# Recognizing a helix and a strand: a nanobody against a Ruegeria DUF2188 protein

The site on this DUF2188 domain-containing protein from Ruegeria posed a mixed chemical problem. A strand offered backbone hydrogen bonds and aromatic side chains, a helical region set hydrophobic groups beside a carboxylate, and a loop carried both positive and negative charges. One binder, a 120-residue nanobody, had to accommodate all three. Structures and outcomes alike were computed rather than measured, with each mutation's effect inferred from the modelled interface.

Target sequence: MSDKCKSELVDGYRFEIEIYRLDNQNKWTLKAVDCKDASYGWDDKFVSDQEALSAAIEILNNEGALGFMGKDTKP

Starting nanobody: QVQLQESGGGSVQAGGSLRLSCVASGSISSFYRMDWYRQAPGKQRELVAGIFSFGLLAYGDFVKGRFTISRDNAKNTVYLQMDSLKPEDTAVYYCAAMESPSSSGEYDYWGHGTQVTVSS

Here is the predicted structure of the unmutated complex.
């Protein structure tokens, strides 16, 4: 099993990005954990760890960290 | 304006199961995300689960493996299947929806909540 963990700051919010591949597979799995310890699971597998990392960073930047995490207060 | 209505709450013994439903008064297929939050007395509201329009699922750290979020776009309904319930899961559960990504992170719609009570 191969894995990579990377801490990223997006809009000032910390995300822990986990990318891993099982020994008998040639594709990578992507998961993330936000600063409130919520976990996020992607269904898609990735051809490379670089592609998985780029996918995570792209969606966080495009959607914004707060929009992605949601605010935990009722208006 | 879309209205959200939760149902399925109630009292159950520890180890039991409940399924919550959140019915929207309009189409949910294009919403960016819909979420379940919970709030116990004297506690801050916390994310339980979320489902994004593109299929990504989110879960709070306390849920891990016990709850499952899903949706049925034809019925404009989001579900929360709650298994292996513990007394600490006792709370009011709220449904929330965000139509489009928001830089503030605020949800556009909130339900009024449904009470879940788990006894020892």
């Amino acid at each position: 099993m191969s894995d990579k963990c990377k801490s990223e700051l997006v809009d000032g919010y910390r995300f822990e990005i986990e990318i891993y591949r099982l020994d008998n597979q040639n594709k990578w799995t992507l998961k993330a954990v936000d600063c409130k310890d919520a976990s996020y699971g992607w269904d898609d597998k990735f051809v490379s760890d670089q592609e998985a990392l780029s996918a995570a960073i792209e969606i966080l930047n495009n959607e914004g960290a707060l929009g992605f995490m949601g605010k935990d207060t009722k208006p | 304006q879309v209205q959200l209505q939760e149902s399925g709450g109630g009292s159950v013994q520890a180890g039991g199961s409940l399924r919550l439903s959140c019915v929207a008064s309009g189409s949910i297929s294009s919403f960016y995300r819909m979420d379940w939050y919970r709030q116990a007395p004297g506690k801050q509201r916390e994310l339980v689960a979320g489902i994004f329009s593109f299929g990504l699922l989110a879960y709070g750290d306390f849920v891990k493996g016990r709850f499952t979020i899903s949706r049925d776009n034809a019925k404009n309904t989001v579900y929360l299947q709650m298994d292996s319930l513990k007394p600490e899961d006792t709370a009011v559960y709220y449904c929330a929806a965000m139509e489009s990504p928001s830089s503030s992170g605020e949800y556009d719609y909130w339900g009024h909540g449904t009470q879940v009570t788990v006894s020892s």

Numbering is sequential along each chain rather than by an antibody scheme, and residues belong to the nanobody unless marked as the target's. Initially, CDR2 lay along target strand residues S39 to W42, CDR1 and CDR3 met the helical region around target E63 and F68, and CDR3 and the framework reached the target loop from G70 to P75. Each step was compared with the reference, the best design up to that point.

## 1. S104→Y and Y107→S

In CDR3, S104 grazed target L66 and K71, while Y107 rested against target G70. Mutating both brought a large predicted loss. The variant could not be placed reliably on the target. Glycine leaves backbone exposed for a ring to cover, so removing Y107 may have mattered, although added bulk at 104 could also have interfered.

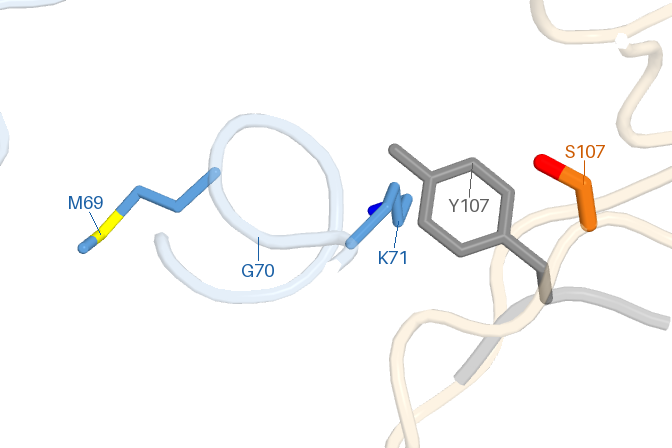
Y107→S near target M69, G70 and K71, with the old side chain gray, the new one orange and target residues blue. Each close-up shows one of several predicted models, with close polar atoms joined by dashes; the text goes by what most predictions agree on, which may be fewer bonds.

## 2. S104→N

Here S104, at the fringe of target L66 and K71, was mutated alone. The change was predicted to be harmless, and the reference stayed. Asparagine kept the same faint contacts, suggesting that this position contributed little. Framework R45 also came near the similarly charged target K74, without evident cost.

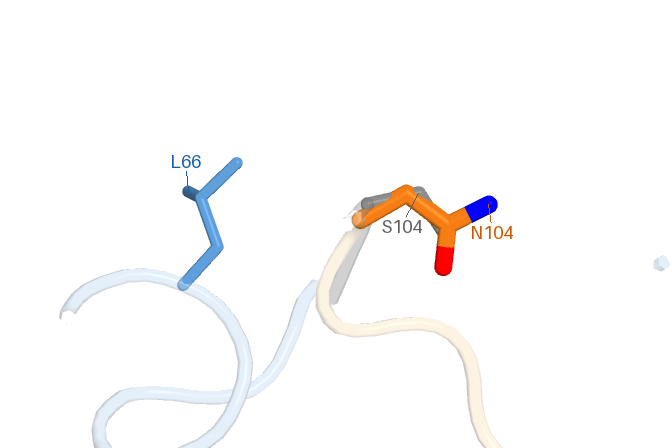
S104→N beside target L66.

## 3. P101→I and G105→D

In CDR3, P101 leaned on target E63, and G105 shared a backbone hydrogen bond with target K71. The modelled interaction became far weaker, and no dependable arrangement of the complex emerged. Proline restricts a backbone and glycine permits unusual turns, so either replacement might have reshaped the loop.

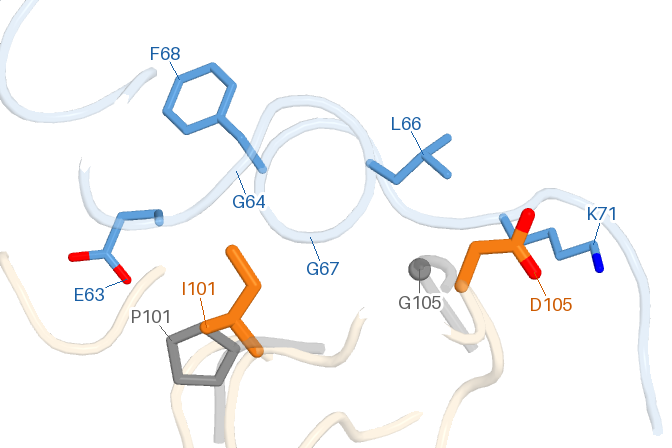
P101→I and G105→D overlaid on the reference pose, near target E63, G67 and K71.

## 4. S104→T

Threonine replaced S104, whose contact with target L66 and K71 was marginal. There was no appreciable predicted change, so the reference was kept. Both contacts remained slight, and the extra methyl group apparently found nothing to fill.

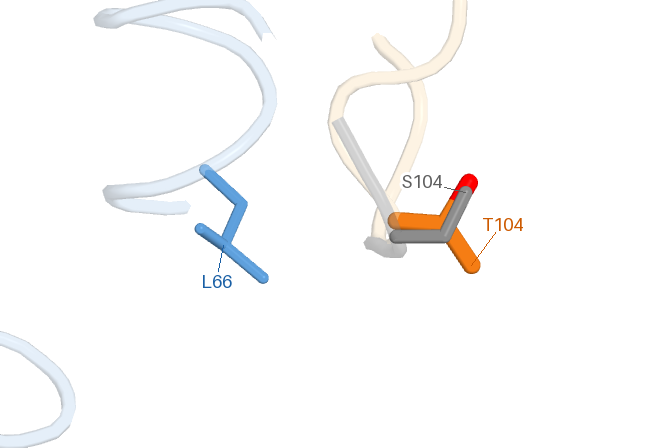
S104→T beside target L66.

## 5. E106→Y

E106 in CDR3 only brushed target K71. Exchanging it for tyrosine left the modelled interaction about as strong as before, and the mutation was not retained. The ring lay against target K71, K74 and P75, while R45 gained contact with target D72. Broader contact with this loop brought no advantage, perhaps because exposed, mobile lysines make a poor seat for a ring.

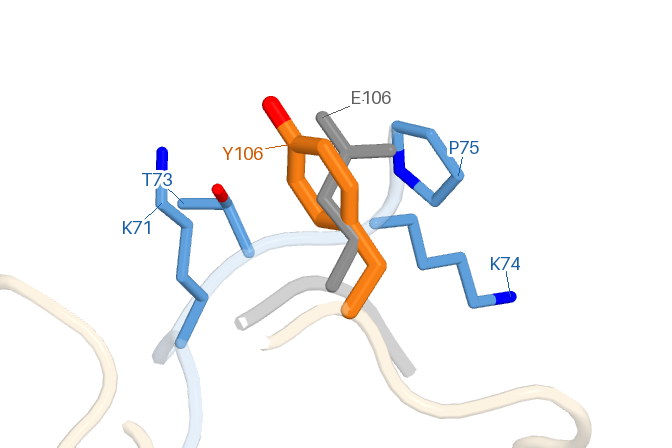
E106→Y among target K71, T73, K74 and P75.

## 6. Y107→D

Y107, which covered target G70, was now the only residue mutated. Aspartate was predicted to be very harmful, leaving the nanobody without a well-defined placement. A short, strongly hydrated carboxylate was probably a poor substitute for a flat ring against backbone. Loss of the same ring could also have accounted for step 1.

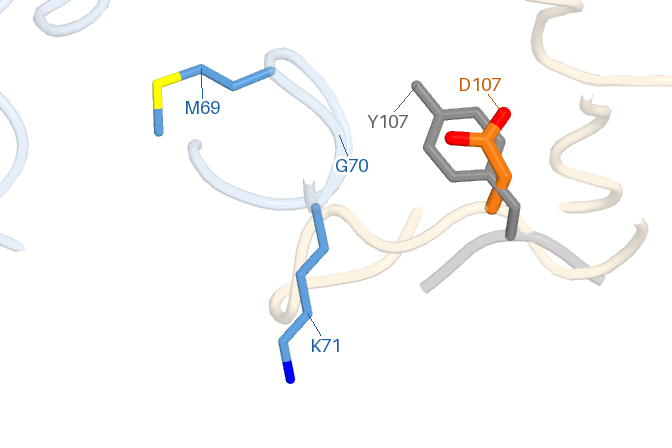
Y107→D overlaid on the reference pose, near target M69, G70 and K71.

## 7. Y32→R and L57→F

Y32 in CDR1 lay against target E63, and L57 in CDR2 made a backbone hydrogen bond with target G41. Together the mutations gave a predicted gain, and the variant became the reference.

R32 formed a salt bridge with target E63, while F57 kept the backbone bond and added contact with target D43. Nearby, G55 bonded to the backbone of target D43, R33 bonded to that of target G67, and F54 reached target E63. Contacts from L56 to target G41, P101 to target E63 and W110 to target K74 receded. Charge pairing and longer strand pairing were both plausible benefits, but this step could not separate them.

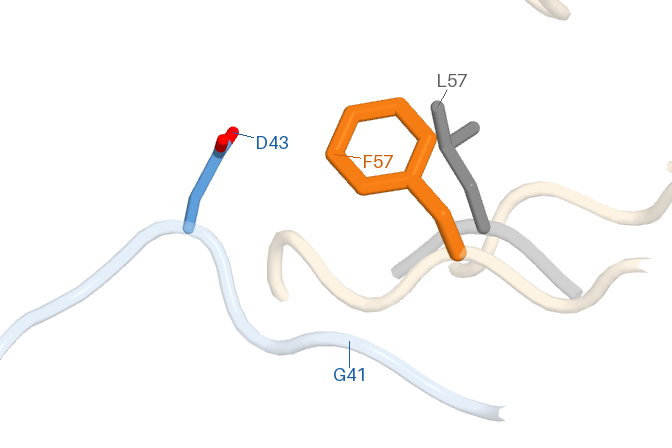
L57→F beside target G41 and D43.

## 8. S104→N and E106→P

In the new reference, S104 still skimmed target L66 and K71, but E106 formed a salt bridge with target K71. A large predicted loss followed the double mutation. N104 held no consistent contact, P106 scarcely reached target K71 and D72, and R45 left target K74. The backbone bond from G105 to target K71 also disappeared. Since tyrosine had been tolerated at 106, proline's backbone constraint seemed a likelier cause than the missing charge alone.

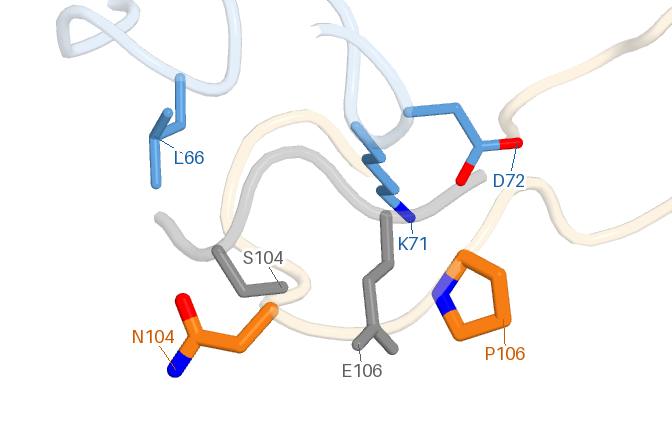
S104→N and E106→P near target L66, K71 and D72.

## 9. F57→Y and Y107→M

F57 bonded to the backbone of target G41 and touched target D43, while Y107 sat over target G70. With both replaced, the modelled interaction was weaker. Y57 preserved its predecessor's contacts and fitted against target G41, but M107 found no lasting partner and F52 lost target Y40. The result agreed with a need for the ring at 107, though the new hydroxyl at 57 could not be cleared of blame.

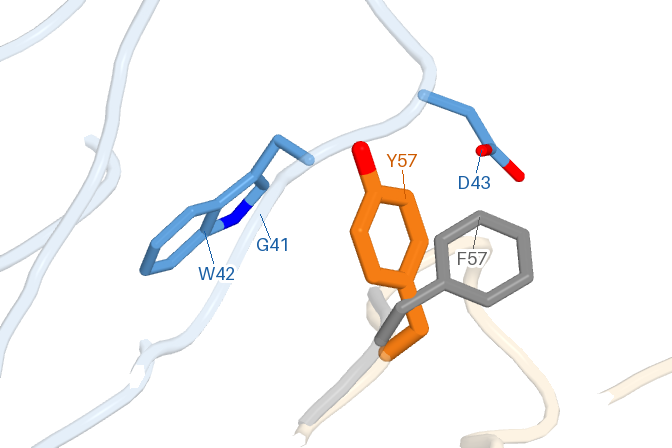
F57→Y beside target G41, W42 and D43.

## 10. L56→H

L56 in CDR2 nestled among target Y40, W42 and F68. Histidine there was predicted to be harmful. It retained target W42 and F68 and reached target I59, but lost target Y40. Although F57 gained target W42, F54 lost target I59 and E63, and the E106 salt bridge broke. A flat, polar imidazole probably suited this hydrophobic cluster less well than an aliphatic chain.

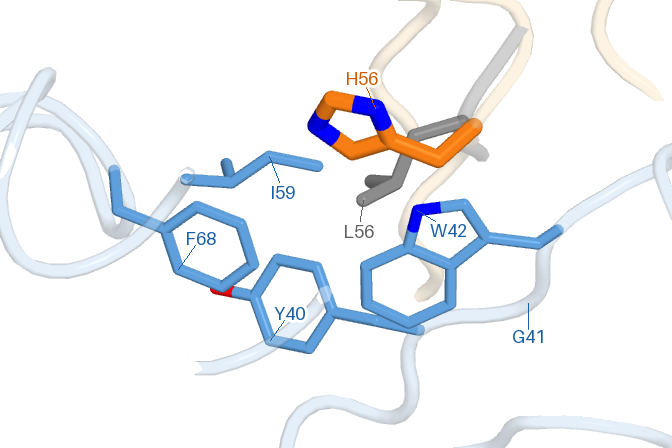
L56→H among target Y40, G41, W42, I59 and F68.

## 11. S104→N

The mutation of S104, still loosely touching target L66 and K71, was repeated on the current reference. The predicted effect was neutral, and serine stayed. N104 made the same light contacts, and W110 regained target K74. This pointed to E106→P as the damaging mutation in step 8.

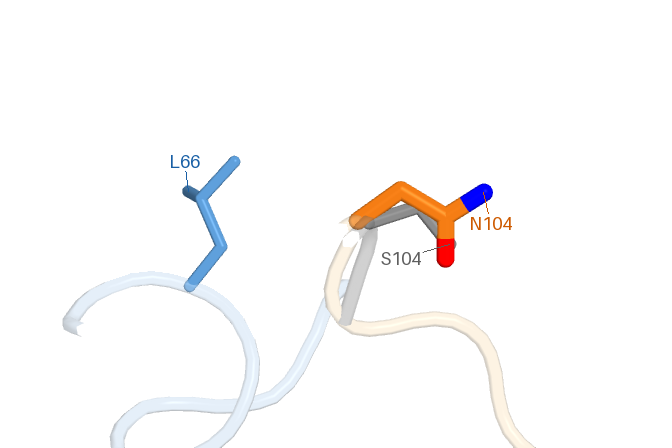
S104→N near target L66.

## 12. R32→K and R33→E

In CDR1, R32 paired with target E63, and R33 donated hydrogen bonds to the backbone of target G67 and F68. The predicted loss was severe, with no credible docked structure. Lysine conserved a positive charge, whereas glutamate would repel the carbonyl oxygens that arginine had bonded to. R33→E was therefore the likelier cause, although it was never tested alone.

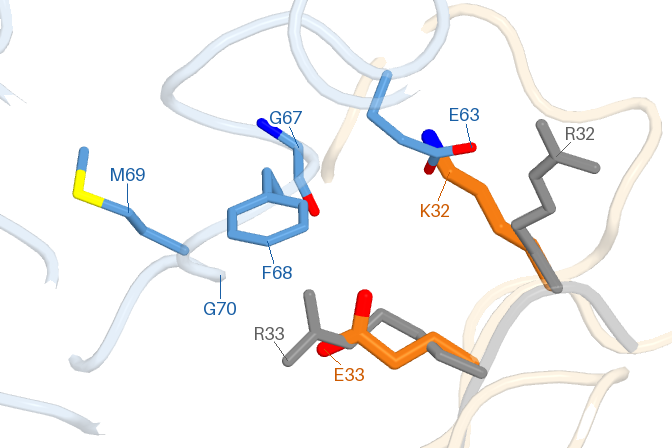
R32→K and R33→E overlaid on the reference pose, near target E63, G67 and F68.

## 13. F52→L and G105→D

F52 in CDR2 contacted target Y40 and F68, and G105 was bonded to the backbone of target K71. This pair was predicted to be highly harmful, and the position of the nanobody became uncertain. G105→D had also been present in step 3, hinting that this turn needed glycine, but the smaller side chain at 52 could have contributed.

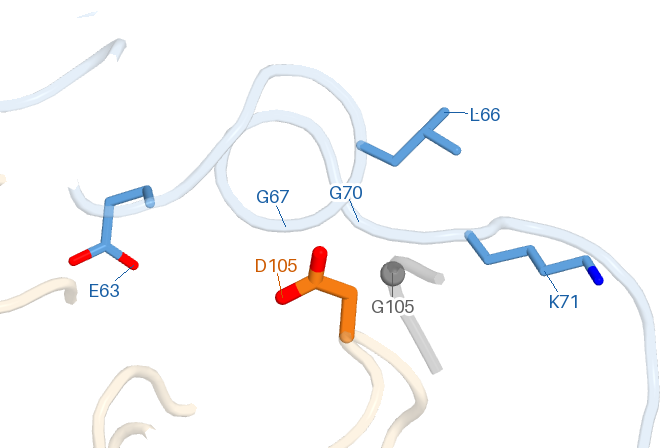
G105→D overlaid on the reference pose, near target L66, G67, G70 and K71.

## 14. F52→L and F57→L

Leucine replaced both F52, which lay against target Y40 and F68, and F57, which met target G41 and D43. The modelled interaction weakened. L52 lost target Y40 and hardly reached target F68, L57 kept only its backbone bond, and R33 lost its bond to target G67. The leucines apparently covered less surface than the rings had. Because F52→L was compatible with a defined complex here, G105→D looked more responsible for the larger loss in step 13.

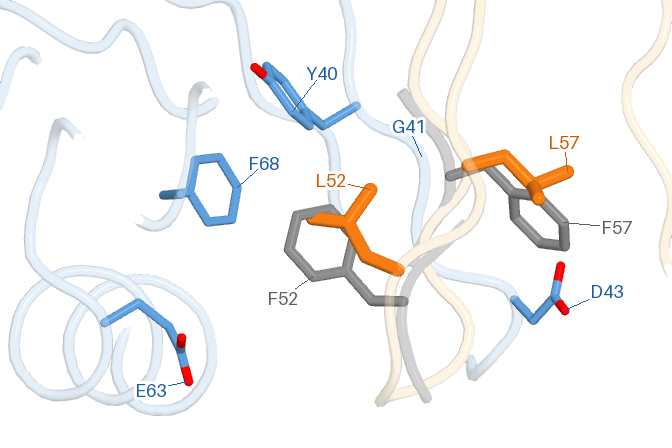
F52→L and F57→L near target Y40, G41, D43 and F68.

## 15. P101→R and S103→P

In CDR3, P101 now made only glancing contact with target E63, as did S103 with target L66. The mutations were predicted to be helpful, and both entered the reference. R101 hydrogen-bonded to the backbone of target N62 and lay along target N62 and E63, while P103 lightly touched target E63, L66 and G67. Arginine's reach and charge plausibly suited this acidic patch, and proline may have steadied the loop, but their shares remained unresolved.

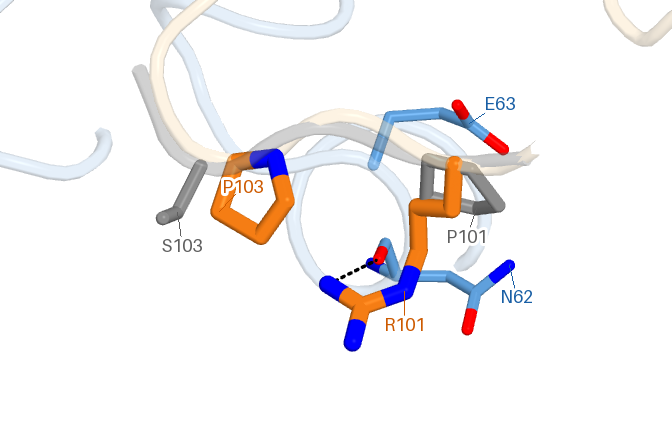
P101→R and S103→P near target N62 and E63.

## 16. L56→I

L56, seated against target Y40, W42 and F68, was exchanged for its isomer. The modelled interaction grew stronger, and isoleucine was carried forward. I56 kept all three partners and added target I59, while F52 was also seen against target F68. Moving the branch point probably improved the fit without introducing polarity. Histidine had reached target I59 too, so that contact alone was insufficient.

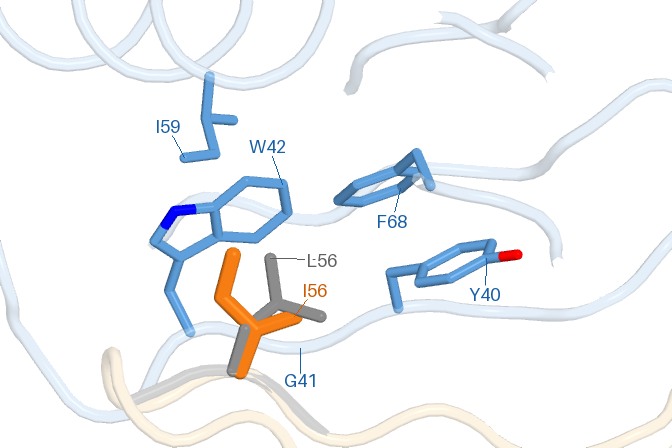
L56→I among target Y40, G41, W42, I59 and F68.

## 17. I56→L and R101→P

I56 touched target Y40, W42, I59 and F68, and R101 engaged target E63 and the backbone of target N62. Restoring both original residues produced a predicted loss. L56 no longer reached target I59, P101 could not supply the hydrogen bond, and W110 lost target P75. Reversing step 16 might alone have explained the outcome, so the value of R101 remained uncertain.

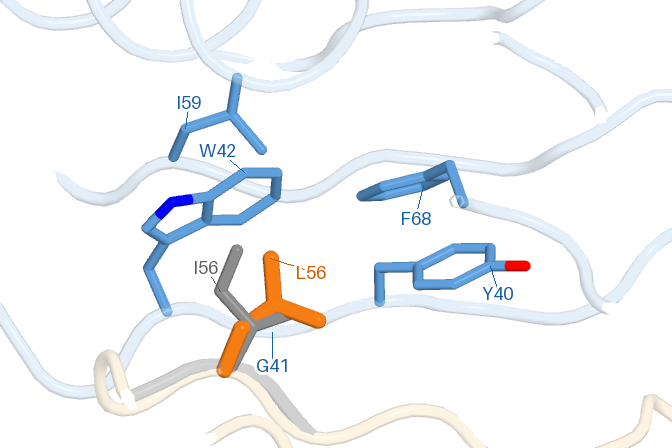
I56→L beside target Y40, G41, W42, I59 and F68.

## 18. I56→L and Y59→R

The same reversal at I56, in the hydrophobic cluster, accompanied mutation of Y59, a CDR2 residue bonded to the backbone of target S39. The pair was predicted to be harmful. R59 preserved that bond, while L56 again missed target I59. Poorer filling of the cluster was the simplest explanation, and arginine at 59 evidently failed to compensate.

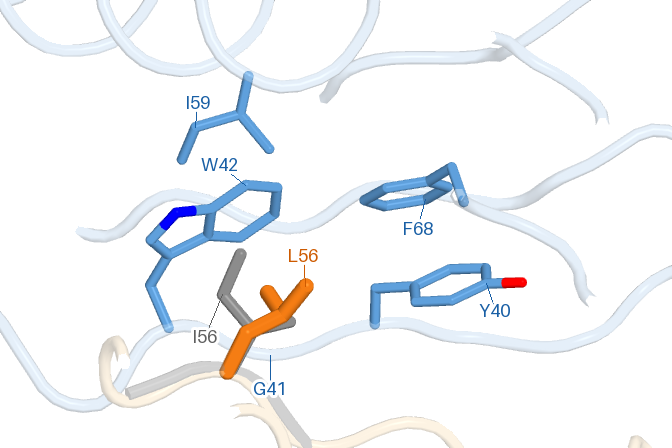
I56→L within reach of target Y40, W42 and F68.

## 19. R32→G

R32, the salt-bridge partner of target E63, was reduced to glycine. The result was a predicted loss. G32 had no persistent contact with the target, and W110 lost target K74. This single mutation supported a role for arginine's charge pairing, although a more flexible CDR1 may also have been costly.

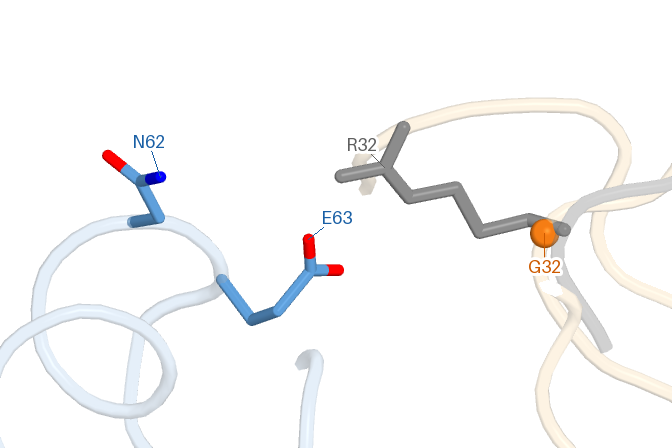
R32→G near target N62 and E63.

## What the target favored

The best design was the reference established in step 16, carrying Y32→R, L56→I, L57→F, P101→R and S103→P. Its interface was confidently modelled and represented a large predicted gain over the start.

Final nanobody: QVQLQESGGGSVQAGGSLRLSCVASGSISSFRRMDWYRQAPGKQRELVAGIFSFGIFAYGDFVKGRFTISRDNAKNTVYLQMDSLKPEDTAVYYCAAMESRSPSGEYDYWGHGTQVTVSS

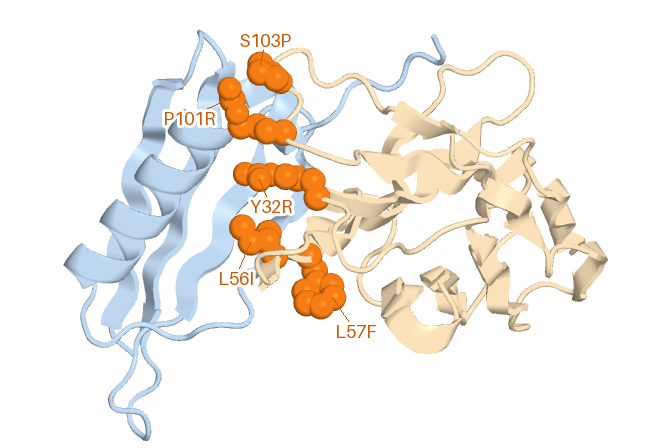
The final complex, with the target pale blue, the nanobody pale orange and side chains that differ from the start shown as orange spheres.

The predictions favored a hydrophobic center bordered by hydrogen bonds. At 56, isoleucine fitted target Y40, W42, I59 and F68 better than leucine, which in turn surpassed histidine. Phenylalanines at 52 and 57 were preferred to a pair of leucines, while the backbone at 55, 57 and 59 paired with target D43, G41 and S39.

Along the helical region, the models favored long, positive hydrogen-bond donors: R32 for target E63, R33 for the backbone of target G67 and F68, and R101 for that of target N62. Of these, only R32 was tested alone, and R101 was introduced together with P103.

At the target loop, the predictions favored an aromatic ring at 107 over target G70 and, less certainly, glycine at 105 beside target K71. Position 104 accepted small polar residues and 106 accepted tyrosine, without benefit. The changes to avoid were proline at 106, loss of the ring at 107 and, on the evidence of paired mutations, acidic side chains at 33 or 105.